Side-chain changes in a minibinder against a flavodoxin-like domain

The starting design is a 63-residue, three-helix minibinder that sits against a helix and neighbouring loops of a flavodoxin-like domain-containing protein from a Candidatus Woesearchaeota archaeon. All structures here are predictions, and the binding outcomes are computed from them rather than measured.

Target sequence: MKILVTYYSRSANTKTVAQKIAKNLGADFEEIIDKKNRTRKIVGWIIAGRDASTKKLTEISYKKDSSKYDLVLIGTPVWAWTMTPAIRTYLFENKAKIVGKKSPKLAFFCTQGGSGDQKTFIEMAQLSKKSICNLTIIDKQISDCDNSVFGFCEAIKKKLKF

Starting binder sequence: NKLSEEEAKEIFRFLFKVLDKVEEKEEKGELDEEESDKIIKEAIKYLEKIHGVDIKDIFKHLF

The two are predicted to dock like this:
Amino acid sequence: MKILVTYYSRSANTKTVAQKIAKNLGADFEEIIDKKNRTRKIVGWIIAGRDASTKKLTEISYKKDSSKYDLVLIGTPVWAWTMTPAIRTYLFENKAKIVGKKSPKLAFFCTQGGSGDQKTFIEMAQLSKKSICNLTIIDKQISDCDNSVFGFCEAIKKKLKF
Amino acid sequence: NKLSEEEAKEIFRFLFKVLDKVEEKEEKGELDEEESDKIIKEAIKYLEKIHGVDIKDIFKHLF
Repeated sequence: MKILVTYYSRSANTKTVAQKIAKNLGADFEEIIDKKNRTRKIVGWIIAGRDASTKKLTEISYKKDSSKYDLVLIGTPVWAWTMTPAIRTYLFENKAKIVGKKSPKLAFFCTQGGSGDQKTFIEMAQLSKKSICNLTIIDKQISDCDNSVFGFCEAIKKKLKF
Repeated sequence: NKLSEEEAKEIFRFLFKVLDKVEEKEEKGELDEEESDKIIKEAIKYLEKIHGVDIKDIFKHLF
């Protein structure tokens, strides 16, 4: 079974979770780069929230071809109660590869400081298809998430019988 | 945390409107990026004062 973990991360939280998942599943992993400059401190945070909440797309960079995998796990931090523009763009660009007959199974994960994970997963599924398993990690619990990641990965293995 | 989720949403609606207006003026050449940042930061300081919160409490609800 070929597995890809793909994710966007601004502060390392989502990256850390993605790396732990990839190690557990023996997966390839890749960061989706958002080409928009988001380094303006306080103002950049307002822009990020506005962009996410108004469902804006962005320019992204990535190399892995999702159609070559049996399972693709897609990770996002939650911004303004939804997915980031980078992940929204990834789902739009990859819809033909990840939806339909012979497409990979999908699983979703997110990190959040506040709330919005459930709405985020619903919206990701609407832009693609139903996830086989979802994982939320609270930002404060990133350093202590190994058991949650393990349980998520074991649930995936059982559903896919591997 | 002094700020409810509903109060935070109201604050963000205001800040997003300020941002939209500032960006409109930037596109017209009426403001540069430094002037725009100053206006947005002043709006944030005003909201911190009126609601009795700091910026970390505000952004906790967004991210």

The binder's first helix lays Leu15, Phe16 and Leu19 against target Ile46, while Asp20 and Glu23 form salt bridges with target Arg50. Its second helix faces target Arg40 and Val43. At the binder's C-terminal end, Phe59 and Phe63 meet target Trp45, and Leu62 makes a backbone hydrogen bond with target Ala80. Each round applies its swaps to the working design, the best binder so far.

Round 1 introduces F16L/D20P, and predicted binding is stronger. On the first helix, Leu16 keeps only target Arg50 among the phenylalanine's partners, and Pro20 gives up the salt bridge to that arginine. In exchange, binder Phe12 reaches target Gly49 and Ala80, and binder Ala8 meets target Trp81. The smaller leucine may let Phe12 settle, although neither swap is tested alone. Both enter the working design.

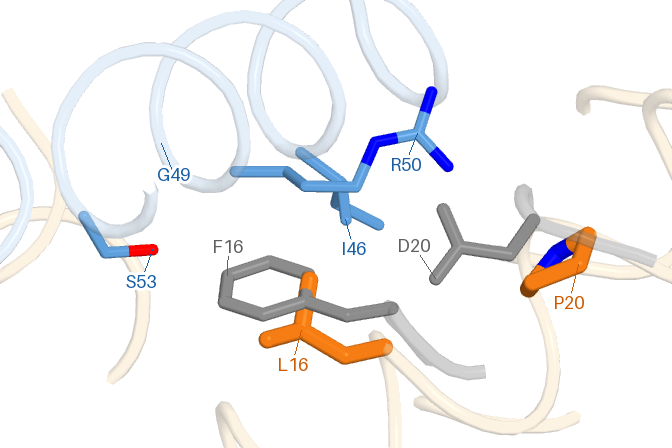
F16L/D20P near target Ile46, Gly49, Arg50 and Ser53, with old side chains in gray, new ones in orange and target residues in blue. The close-ups each come from a single predicted structure, whose polar contacts are dashed; the text goes by what most predictions agree on, which may be fewer bonds.

With E5Y/F12Q/D37K in round 2, the design ranks far worse. No reliable pose emerges, so only the old contacts offer clues. Binder Phe12 had covered target Gly49, Ala80 and Trp81, a nonpolar patch that probably suits glutamine poorly. Binder Glu5 had hydrogen bonded to target Ser115, and Lys37 puts a positive charge where aspartate had paired with target Arg40.

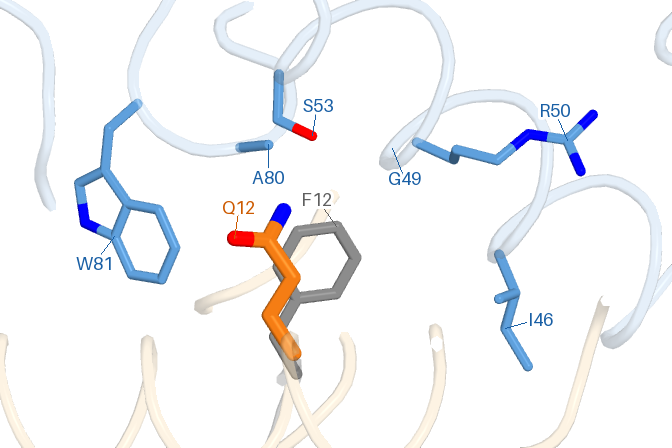
F12Q with target Gly49, Ala80 and Trp81 among the surrounding residues.

Round 3 tries L19G/F59V/K60S, and predicted binding is much weaker. Binder Leu19 had rested on target Ile46, Ile47 and Arg50, whereas glycine only grazes the isoleucines and is also a poor helix former. On the third helix, Val59 still meets target Trp45, and Ser60 keeps the backbone bond to target Gly114 but leaves Gly113. Lost hydrophobic bulk is a plausible cause.

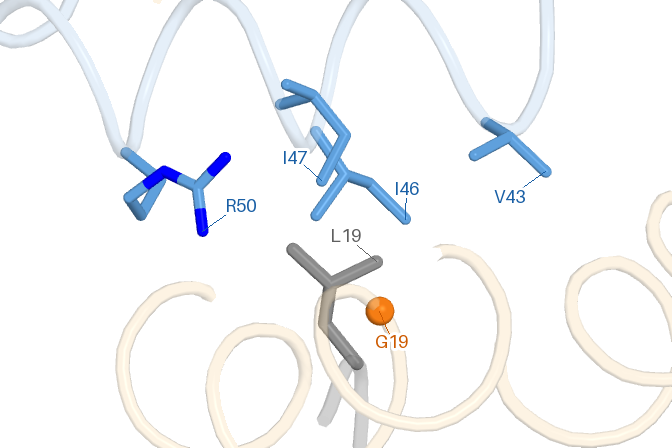
L19G facing target Val43, Ile46, Ile47 and Arg50.

F12R/I40F/L62I, in round 4, ranks far worse. Binder Arg12 reaches target Trp81 but abandons Gly49 and Ala80, again suggesting that this patch prefers a nonpolar ring. Binder Phe40 loses target Ile42, and binder Ile62 lacks the backbone bond to target Ala80. The three effects cannot be separated here.

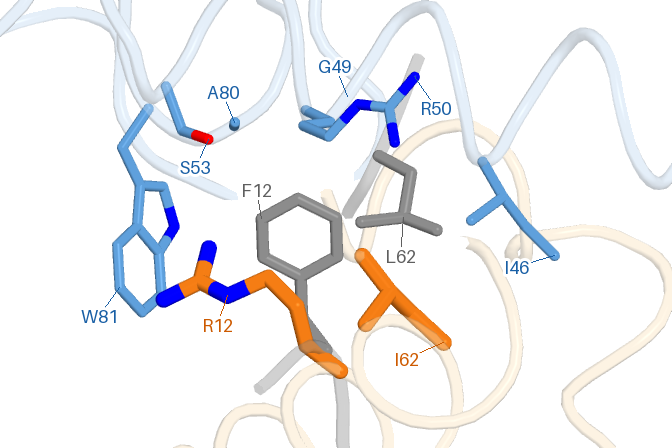
F12R/L62I around target Gly49, Ala80 and Trp81.

In round 5, F59N/H61S weakens predicted binding. Both swaps lie on the third helix. Asn59 remains against target Trp45, but a small amide probably complements the indole less well than a phenyl ring does. Ser61 barely reaches target Trp81, where histidine had packed against both it and Gly114.

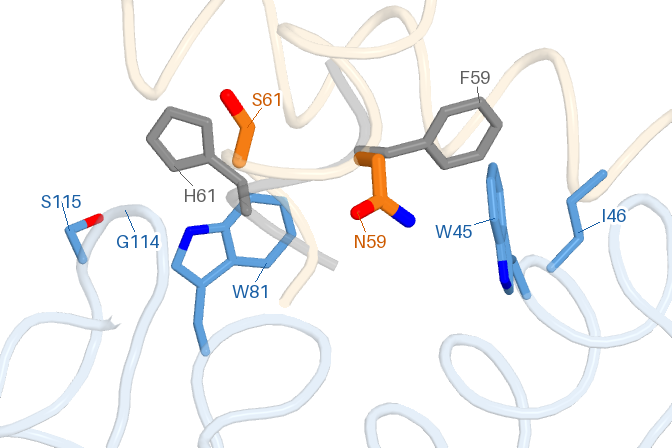
F59N/H61S near target Trp45, Trp81 and Gly114.

Round 6 brings L15F/F63Y and leaves the ranking essentially unchanged. Binder Phe15 lies on target Ile46 just as leucine did. The terminal Tyr63 keeps target Trp45 and Trp79 while losing Arg10, and binder His61 gains hydrogen bonds to target Ala80 and Trp81. Preserving hydrophobic or aromatic character seems sufficient, but neither swap is kept.

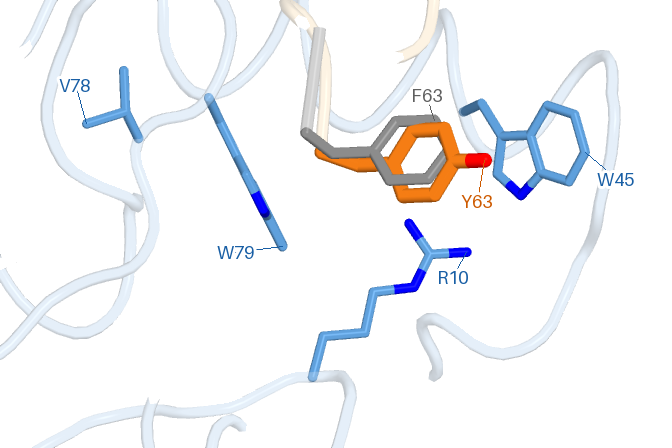
F63Y beside target Arg10, Trp45, Val78 and Trp79.

Predicted binding falls sharply with L19S/E33G/D37E in round 7. The variant has no dependable pose. Serine removes the binder's leucine from target Ile46 and Ile47, echoing the glycine at that position. On the second helix, Gly33 cannot pair with target Arg40, and Glu37 lengthens another of that arginine's partners. Stripping position 19 is a likely contributor.

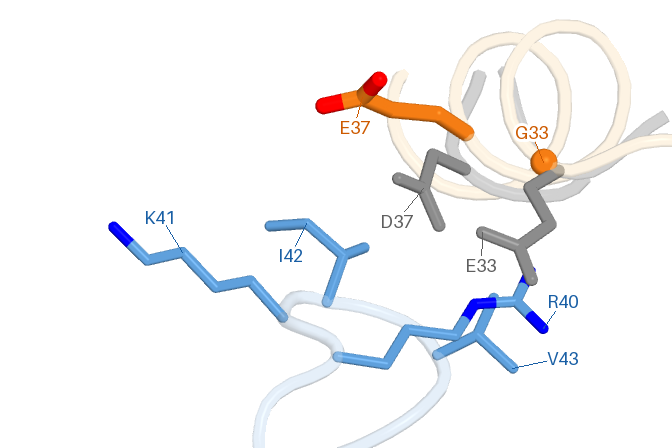
D37E/E33G, laid onto the earlier design's pose, near target Arg40, Lys41, Ile42 and Val43.

Round 8 tests L16W/F59Y, which ranks far worse. Binder Trp16 gains a hydrogen bond to the backbone of target Ile46 and spreads over Gly49, Arg50 and Ser53, while binder Tyr59 stays on target Trp45. However, binder Phe12 loses target Gly49, Ala80 and Trp81. The bulky indole appears to crowd out its neighbour one helical turn away, so its own extra contacts may be a poor trade.

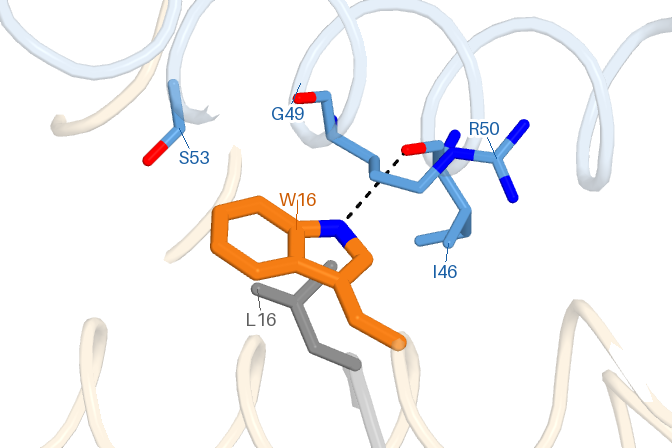
L16W against target Ile46, Gly49, Arg50 and Ser53.

F12N/L15M/S36G makes predicted binding much weaker in round 9. The pose shifts: binder Asn12 finds no lasting partner, Met15 moves from target Ile46 to Arg50, and Gly36 remains marginal. Binder Glu5, Ala8 and Lys9 all leave target Trp81. This is consistent with Phe12 anchoring the beginning of the first helix.

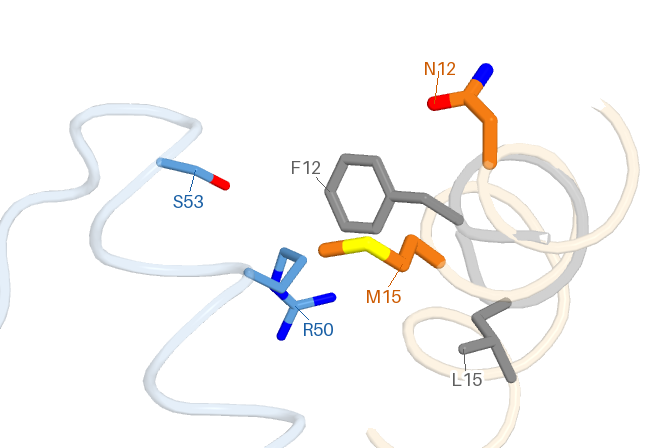
F12N/L15M near target Arg50 and Ser53, with the old binder laid onto the new pose.

After E5R/S36Y in round 10, the design ranks far worse. Binder Arg5 stays on target Trp81 but loses the hydrogen bond to Ser115. Binder Tyr36 presses on target Val43, which serine had only brushed. Meanwhile binder Leu19 leaves target Ile47, and binder Asp37 loses its salt bridge with target Arg40. The larger side chains may disturb how both helices sit.

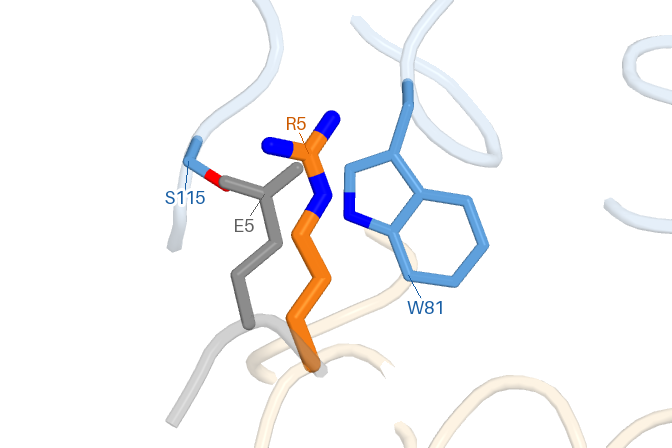
E5R beside target Trp81 and Ser115.

Round 11 applies L16Q/L62W, with little change in predicted binding. Binder Gln16 keeps target Arg50 and hydrogen bonds to the Ile46 backbone, without displacing binder Phe12 as tryptophan seemed to. Binder Trp62 retains the backbone bond to target Ala80 and adds packing on Ile46 and Trp81. The added contacts bring no evident benefit, and the working design stands.

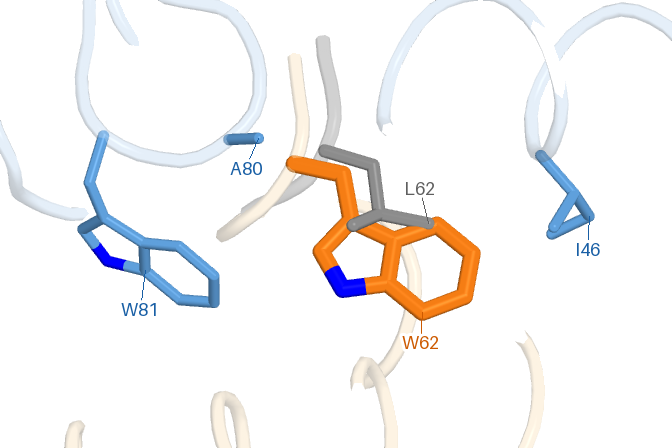
L62W among target Ile46, Ala80 and Trp81.

In round 12, K41L/L62I strengthens predicted binding. Binder Leu41 meets target Ile42 as lysine did, but offers a wholly nonpolar side chain and removes a positive charge near a basic target loop. Binder Ile62 keeps the backbone bond to target Ala80 and now packs on Trp81, while binder Phe63 gains target Ile46. Either swap could be responsible, and L62I alone probably does not explain the loss in round 4. Both are carried forward.

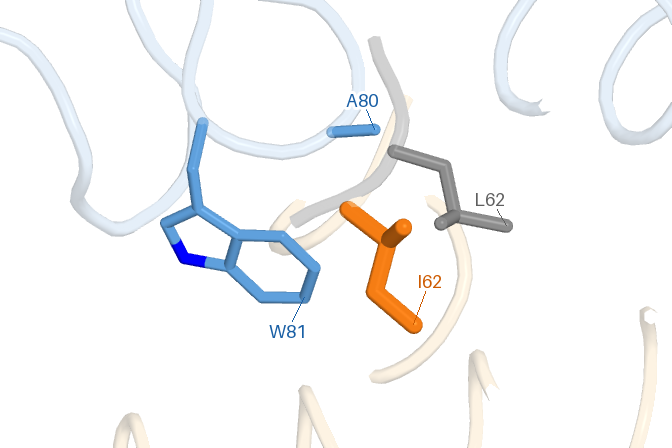
L62I next to target Ala80 and Trp81.

K9H/S36A, in round 13, ranks about level with the working design. Binder His9 takes over the lysine's packing on target Trp81, and binder Ala36, like serine, only skims target Arg40 and Val43. These edge positions seem to tolerate modest changes, and neither swap is adopted.

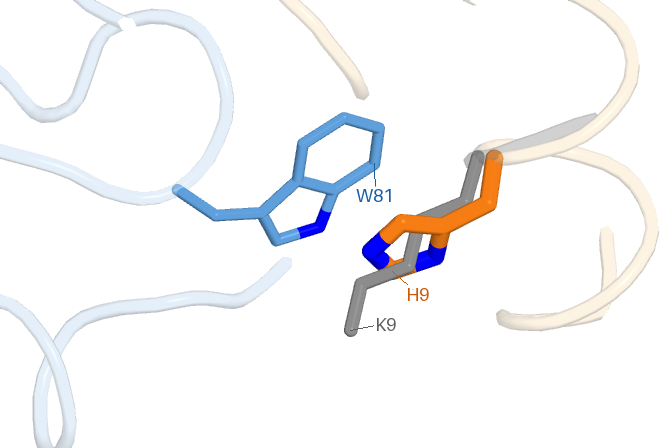
K9H against target Trp81.

Round 14 combines L15W/L19Y/D37E, and predicted binding is weaker. Binder Trp15 stays on target Ile46, and Tyr19 adds target Val43 to the leucine's partners. Binder Glu37 trades the salt bridge with target Arg40 for hydrogen bonds to the backbone of target Lys41 and Ile42, keeping the one to Val43. Yet binder Ile40 loses target Ile46, and binder Glu5 loses packing on target Trp81 and Ser115. The larger rings may overfill the space around Ile46.

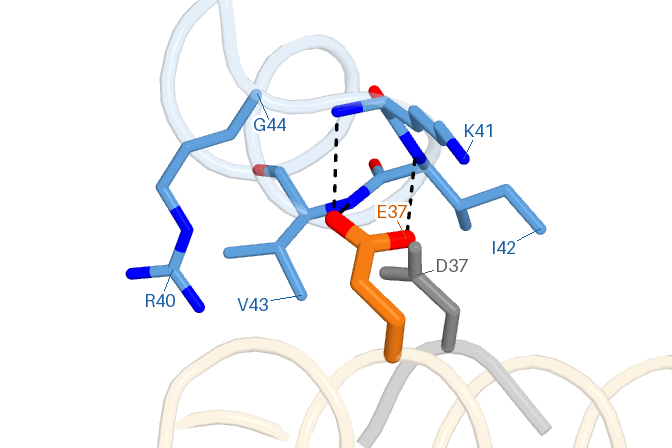
D37E along the target stretch from Arg40 to Gly44.

With I40M/I55K/H61R in round 15, the design ranks better. Binder Met40 holds target Ile42 and Ile46 and also reaches Val43, perhaps because its flexible chain follows this branched hydrophobic surface well. Binder position 55 has no steady target contact before or after. Arg61 gives up the histidine's hydrogen bond to target Ser115, while binder Lys60 gains packing on target Gly113 and a backbone bond to Gly114. No swap can claim the gain alone, and all three join the working design.

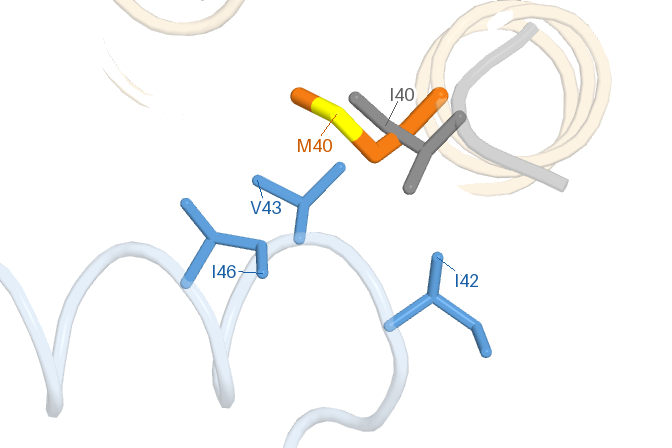
I40M against target Ile42, Val43 and Ile46.

Round 16 introduces E33L/G52N, and predicted binding holds steady. Binder Leu33 still lies along target Arg40 without the salt bridge, suggesting that this charge pair is dispensable. Binder position 52, in a loop, stays clear of the target. The swaps are not retained.

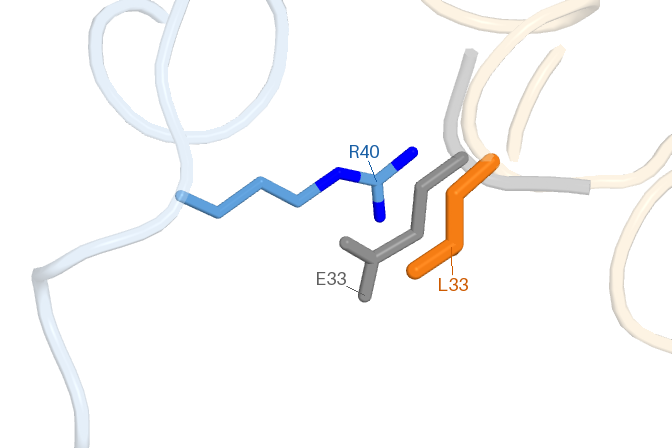
E33L beside target Arg40.

E23A/E26Q ranks worse in round 17. On the first helix, Ala23 loses the salt bridge to target Arg50, and Gln26 reduces the one with target Arg40 to a hydrogen bond. With binder Asp20 already gone, Arg50 is left without an acidic partner, which may explain why removing charge costs more here than at position 33. Both glutamates stay.

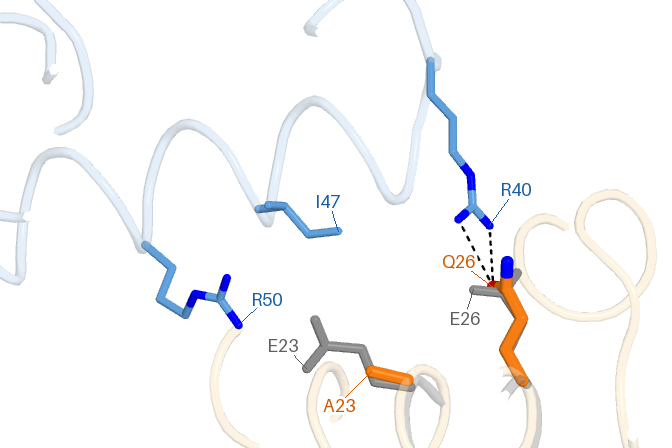
E23A/E26Q near target Arg40, Ile47 and Arg50.

The best design is therefore that of round 15, carrying F16L/D20P/I40M/K41L/I55K/H61R/L62I. It ranks far better than the start, and its interface is predicted with confidence.

Final binder sequence: NKLSEEEAKEIFRFLLKVLPKVEEKEEKGELDEEESDKIMLEAIKYLEKIHGVDKKDIFKRIF

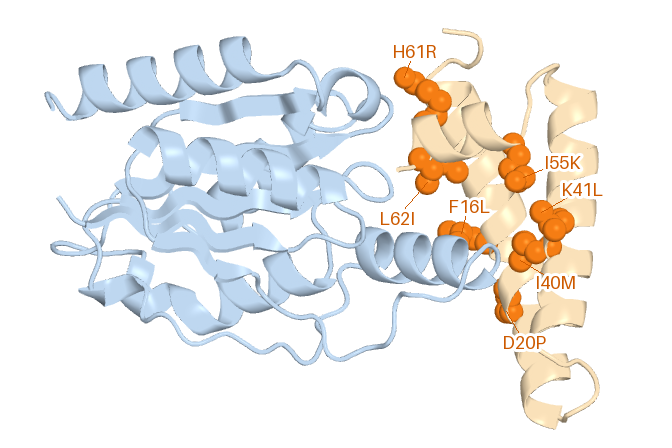
The whole final complex, with the target in pale blue, the binder in pale orange and side chains that differ from the start as orange spheres.

For this target, the predictions favor a well-fitted hydrophobic centre, bearing in mind that every swap was made in combination. Binder Phe12 covers target Gly49, Ala80 and Trp81, with a moderately sized residue at position 16 leaving it room. Leu19 and a leucine or phenylalanine at 15 meet target Ile46, while Met40 and Leu41 supply nonpolar surface around target Ile42. Binder Phe59 and an aromatic residue at 63 suit target Trp45, and the backbones of binder Lys60, Ile62 and Phe63 bond to the target loops at Gly114, Ala80 and Gly113.

At the rim, the predictions favor keeping binder Glu23 and Glu26 opposite target Arg50 and Arg40, along with Glu5 and Asp37, whereas positions 9 and 33 appear more forgiving. They argue against polar residues at binder position 12, small residues at 19, replacing Phe59, and large rings at 16, 19 or 36, even when those rings add contacts of their own.